# Designing a Minibinder Against a Bacterial Rubrerythrin Domain

A phenylalanine stands out from one helix of our target, a large aromatic ring in a mostly helical site rich in alanine, serine and threonine. The target is a bacterial rubrerythrin diiron-binding domain-containing protein, and the binder is a 93-residue minibinder.

Target sequence: MDGKEVLYMLAEHEKVIGDFYRALSRCFPDRRQFWERIADEEYVHRDAVLSLLEPLENGAIRFTGRFNKTAITTSLNFVKARTAAAEAGTIQQAEAFATAASIEASLLERMGFDAFAGDADELQRVKDKLLRETRLHHTMIVTEKDRANMK

Starting binder: SDEIKVDVEFDPDKKKLKVYIIDEDGNKGLLLVVDSDDAIPIIYAIAKGSFSEEEVKLLKQIAKEAKEVLKKQENPEFYNELIIHLELIEAYD

Backbone model:
Amino acid sequence: MDGKEVLYMLAEHEKVIGDFYRALSRCFPDRRQFWERIADEEYVHRDAVLSLLEPLENGAIRFTGRFNKTAITTSLNFVKARTAAAEAGTIQQAEAFATAASIEASLLERMGFDAFAGDADELQRVKDKLLRETRLHHTMIVTEKDRANMK
Amino acid sequence: SDEIKVDVEFDPDKKKLKVYIIDEDGNKGLLLVVDSDDAIPIIYAIAKGSFSEEEVKLLKQIAKEAKEVLKKQENPEFYNELIIHLELIEAYD
């Protein structure tokens, strides 16, 4: 795979995660704003990843070769299947929280936006934004899960 | 059809399972990080038919590998309750 294809796959992964959270906002109207906010921020992450296309094409950043297509494709398909379950109304709330927490923890463990390297300030800003906001999303989801479990 | 090959690691300090995909070249890539306490909601989702047949197959592979790694921990008896939940996932039809 070349670096452009990797960039598009990473952006698509963010978009698919956003679609899942948007489906959750429709499934769980008592938490509509909670899920809509996180969904909207994943679409911003998609756009942030895509903003790296220009510096990639002009050589300011480079593809490092660190990318596992099978892992990302499998994650993509899993999240799409969870979205389909949410749209069909067959996803349970506890399952939705568990899935969302796992998605964000997985993104954190990958923080490894290591697929690209270079000295461009734009790359560092995108890496920092993705890290900071993914940590926040994970905390928000775990906190909201705990609140939902309190009686 | 090609069976997805998985490898599982367990972080006992954070109580997290890290699930890796092994590609055709034998290279590992991170698929998923699962809080070990989330097994119960996943069991209920399977019981209610929330997961597709392919998702259930993947979850069973993960449960099998997670159970094996937990049994190899220094004090595997600390994880008996989690292993029971993983066995329920693994055995679900």

Every structure and outcome here comes from computation, not experiment. Each mutant is built on the best design so far, the baseline, and compared with it. All substitutions are in the binder.

## 1. K48->N

Would K48->N disrupt binding to the target? No, predicted binding looks undisturbed. In the binder's first helix, K48 rests against target Q92, while the shorter asparagine finds no lasting partner. That contact seems dispensable, and the baseline stays.

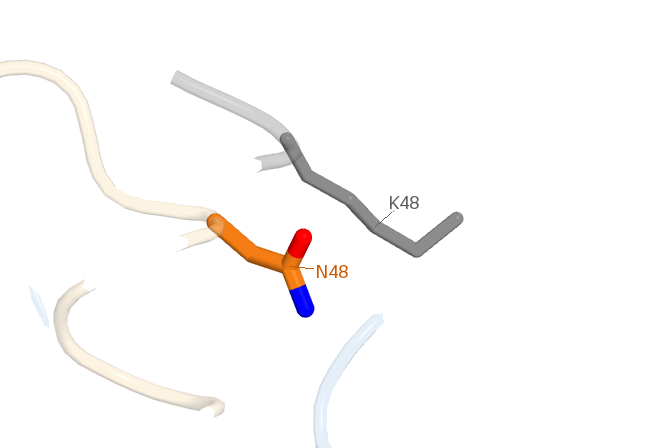
K48->N with the old binder overlaid on the new pose, old side chain gray and new orange; target residues, blue in close-ups, are too distant to draw. These views use one predicted model apiece and draw its polar contacts as dashes; the text goes by what most predictions agree on, which may be fewer bonds.

## 2. L32->F

Does L32->F improve, impair or maintain binding? It is predicted to improve it. On the third strand, leucine lies against target S102, whereas phenylalanine meets target F78, the ring we began with. An aromatic neighbor plausibly offers better nonpolar packing than a small, polar serine. This mutant becomes the baseline.

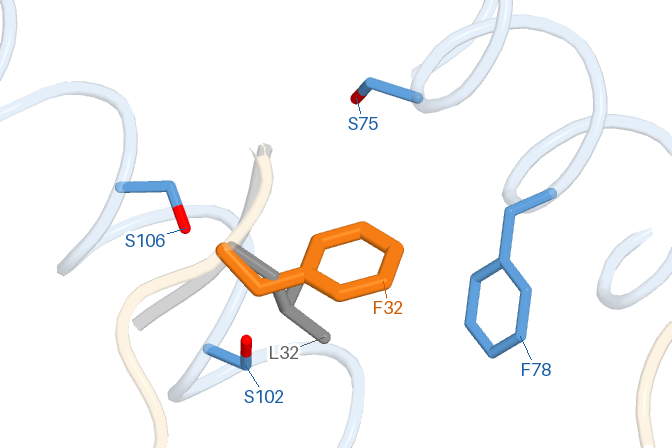
L32->F with target S75, F78, S102 and S106.

## 3. L31->Q + F51->R

Is it true that L31->Q + F51->R leaves binding unaffected? No, predicted binding drops sharply. On the third strand, glutamine keeps the leucine's contact with target T74 and its backbone hydrogen bond to R110, but loses S75. In the loop after the first helix, F51 lies against target F78, R82 and E95, none of which arginine holds. Binder F32 also loses target F78, although binder I42 picks it up.

Both substitutions replace hydrophobic side chains with polar ones, and we cannot divide the blame. Neither is kept.

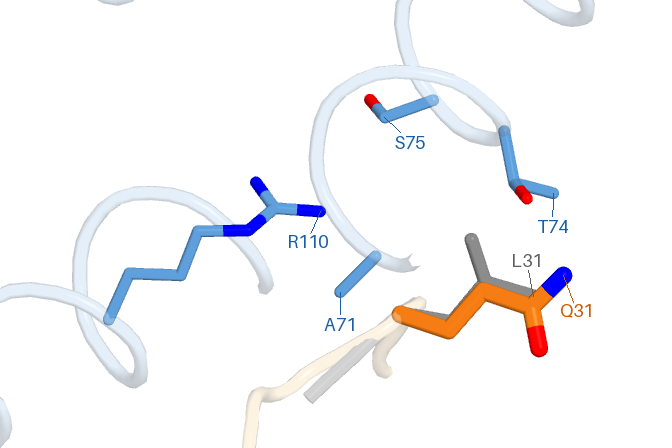
L31->Q with target A71, T74, S75 and R110.

## 4. S50->N

Does the S50->N mutant bind more tightly or more loosely than the baseline? More loosely, by prediction. This loop serine hydrogen-bonds to target R82, E95 and the backbone of T90, and asparagine keeps none of that. Although also polar, its larger amide probably misses the geometry that suits the hydroxyl. Serine stays.

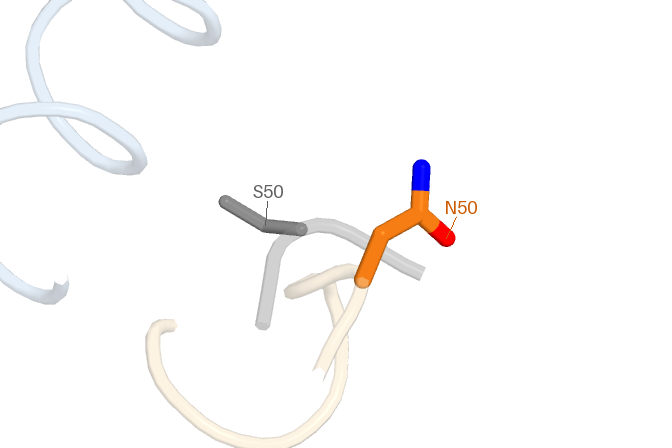
S50->N with the old binder overlaid on the new pose and no target residue near enough to draw.

## 5. P41->Y + F51->K

Does P41->Y + F51->K strengthen or weaken the complex? It is predicted to strengthen it. In the first helix, proline touches only target A94, while tyrosine spreads across A94, E95 and A98. Lysine gives up the phenylalanine's packing on target F78, R82 and E95, and binder A45 now meets F78.

Small alanines leave room for a ring, so tyrosine is a plausible source of the gain, though neither substitution is tested alone. Evidently F51 can be spared in this setting. Both enter the baseline.

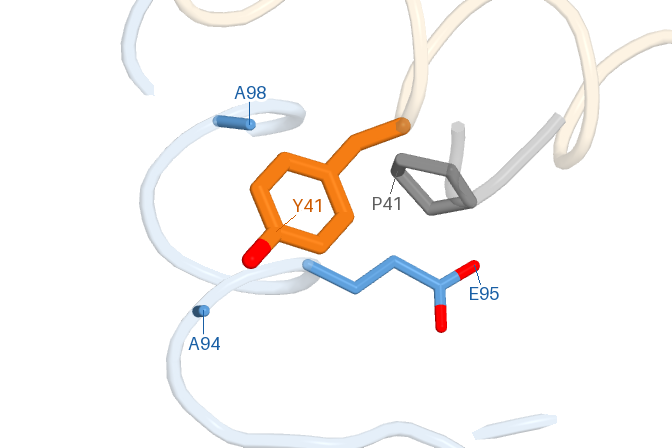
P41->Y with target A94, E95 and A98, the old binder overlaid on the new pose.

## 6. K51->H

What does K51->H do to binding? The prediction shows no meaningful shift. Neither lysine nor histidine engages the target consistently from this loop, which probably explains the indifference. Lysine stays.

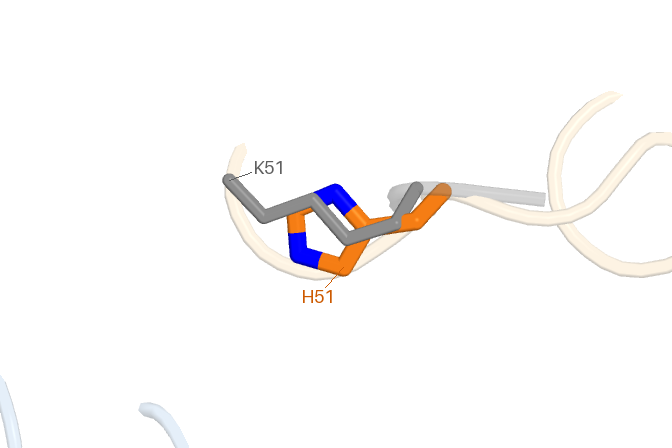
K51->H, with no target residue near enough to draw.

## 7. I84->D

Would I84->D disrupt binding? No, it looks undisturbed in the model. Trading a hydrophobic side chain for an acid is drastic chemistry, but this third-helix position has no persistent target contact either way. The baseline stands.

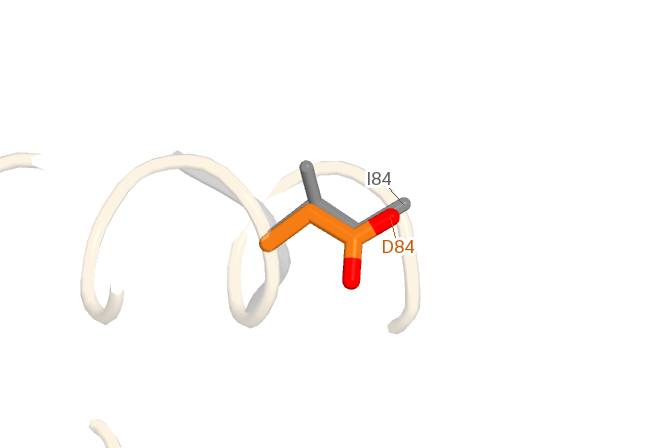
I84->D, with no target residue within drawing range.

## 8. K28->Y

Should we expect K28->Y to improve, impair or maintain binding? It is predicted to maintain it. The third-strand lysine only grazes target N68, and tyrosine grazes N68 and F113. Such glancing contact presumably buries too little of the ring to matter, and the substitution is not kept.

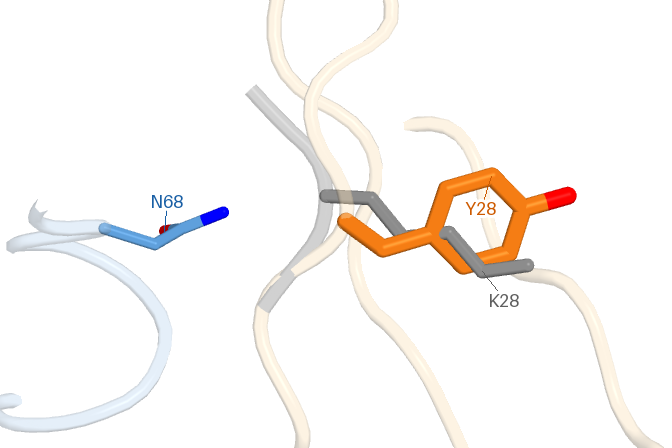
K28->Y with target N68.

## 9. I21->V + E53->K

Is binding unaffected by I21->V + E53->K? No, it is predicted to drop. On the second strand, valine preserves the isoleucine's backbone hydrogen bond to target N68 and its packing on T70 and A71. Position 53, in the second helix, has no stable contact with either charge.

Elsewhere, binder L31 loses target S75, and binder K48 loses a salt bridge to target E95 but also escapes the like-charged R82. These mixed changes do not clearly explain the drop. Neither substitution is kept.

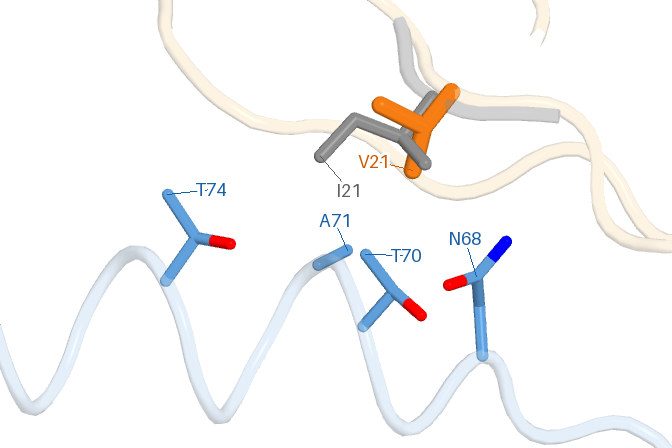
I21->V with target N68, T70, A71 and T74.

## 10. I46->L

Does the I46->L mutant bind more tightly or more loosely? Neither; it is expected to bind about as well. Both isomers pack on target F78 from the first helix. Binder F32 loses that ring as binder I42 gains it, so hydrophobic cover appears simply to be redistributed. Isoleucine stays.

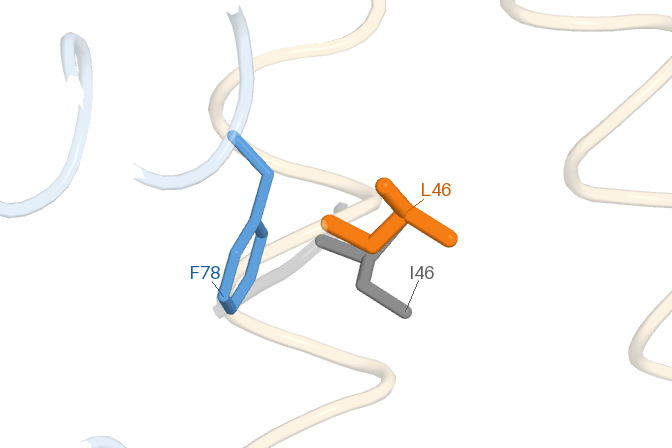
I46->L with target F78.

## 11. K51->H + L59->F

Does K51->H + L59->F strengthen or weaken the complex? Neither, according to the prediction. Position 51 again has no firm partner. From the second helix, phenylalanine reaches target T74, which leucine does not, yet the added contact brings no evident benefit. We keep the baseline.

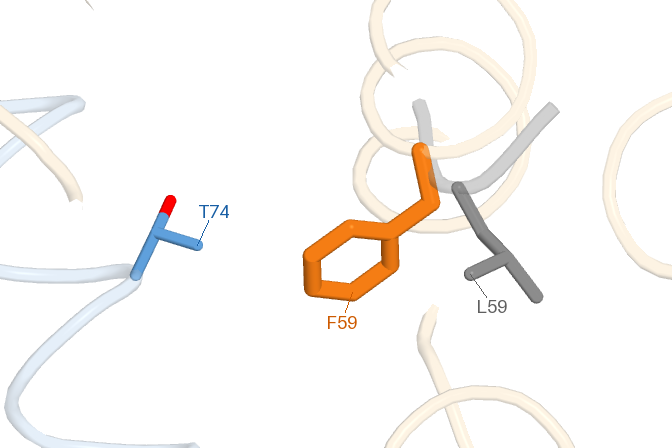
L59->F with target T74.

## 12. L30->G + L58->H

What comes of L30->G + L58->H? A large reduction in predicted binding. On the third strand, L30 packs on target S106, E109 and R110 and makes a backbone hydrogen bond to R110. Glycine merely brushes target A71 and R110. In the second helix, histidine loses the leucine's faint touch on target T74.

Glycine removes a side chain and loosens the backbone, making it the likelier culprit, but histidine could also disturb the binder's fold. Both are discarded.

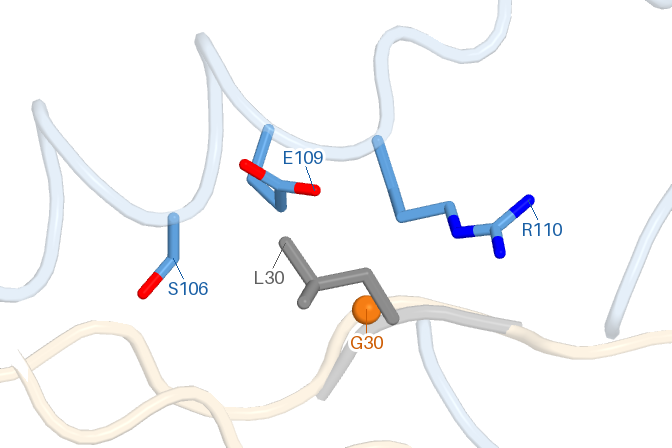
L30->G with target S106, E109 and R110.

## 13. I42->Y

Would I42->Y disrupt binding? Yes, predicted binding suffers. In the first helix, isoleucine sits on target A98, while tyrosine lies against T99 and S102 instead. Its neighbor, binder Y41, loses target E95 and A98. A second bulky ring seems to displace the first, so isoleucine stays.

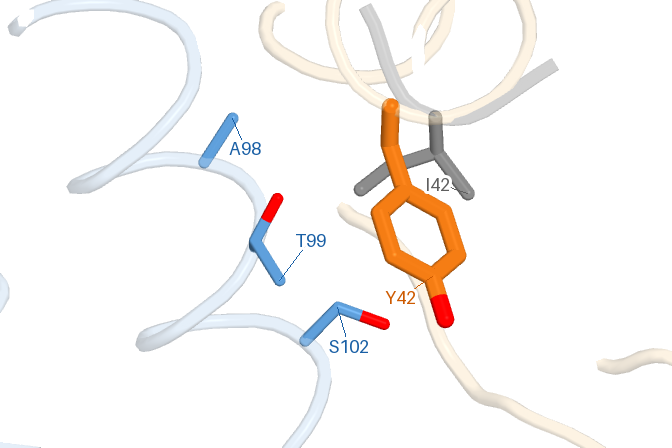
I42->Y with target A98, T99 and S102.

## 14. I21->V + K51->H

Will I21->V + K51->H improve, impair or maintain binding? The model says it likely maintains it. Valine again preserves the contacts with target N68, T70 and A71, and histidine remains unengaged. Since valine is tolerated here, the drop in mutant 9 probably reflects E53->K or that particular pairing. The baseline is unchanged.

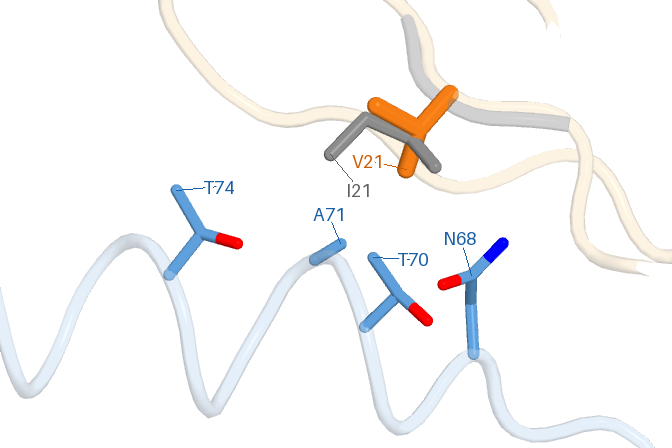
I21->V beside target N68, T70, A71 and T74.

## 15. N27->D + K48->Q

Is it true that N27->D + K48->Q leaves binding unaffected? Yes, essentially so in the prediction. The third-strand hydrogen bond from position 27 to target N68 uses the backbone and survives the swap. Glutamine gives up the lysine's salt bridge to target E95, but replaces repulsion from R82 with a hydrogen bond. Those effects may cancel, and neither substitution is kept.

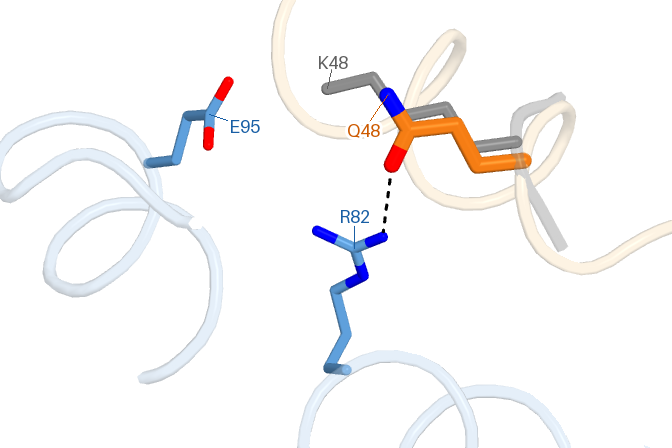
K48->Q with target R82 and E95.

## What the target wants

The best design is mutant 5, carrying L32->F + P41->Y + F51->K. It is predicted to bind far better than the start, with a confidently modelled interface.

Final binder: SDEIKVDVEFDPDKKKLKVYIIDEDGNKGLLFVVDSDDAIYIIYAIAKGSKSEEEVKLLKQIAKEAKEVLKKQENPEFYNELIIHLELIEAYD

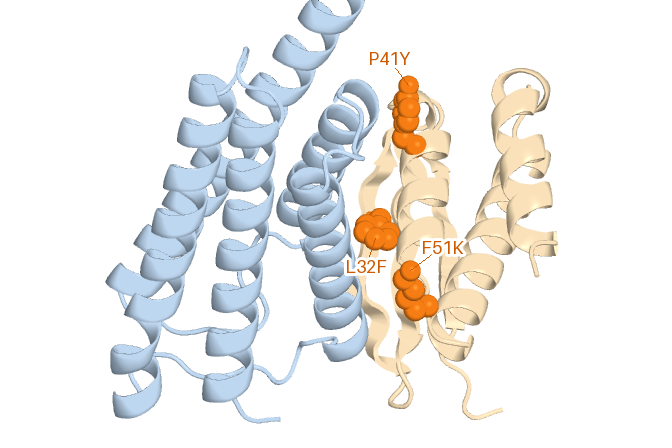
The final complex, target pale blue and binder pale orange, with side chains that differ from the start as orange spheres.

The predictions favor hydrophobic cover for target F78: phenylalanine at binder position 32, supported by A45 and isoleucine or leucine at 46. Over target A94, E95 and A98, they favor tyrosine at binder position 41, tested only together with K51, beside a compact aliphatic residue at 42.

Along the strands, they favor keeping binder L30 and L31, whose backbones hydrogen-bond to target R110, with isoleucine or valine at 21 against target T70 and A71. Binder V33 makes backbone hydrogen bonds to target S102 and S106, while binder K18 and D38 form salt bridges to target E109 and K145, though none of these positions is varied.

The predictions disfavor tyrosine at binder position 42 and asparagine at 50, although the serine's hydrogen bonds no longer appear in the final model. They also warn against the pairs that replace L30 with glycine, replace L31 with glutamine, or reverse the charge of E53. Binder positions 27, 28, 48, 59 and 84 tolerate the changes tried, and 51 accepts lysine or histidine.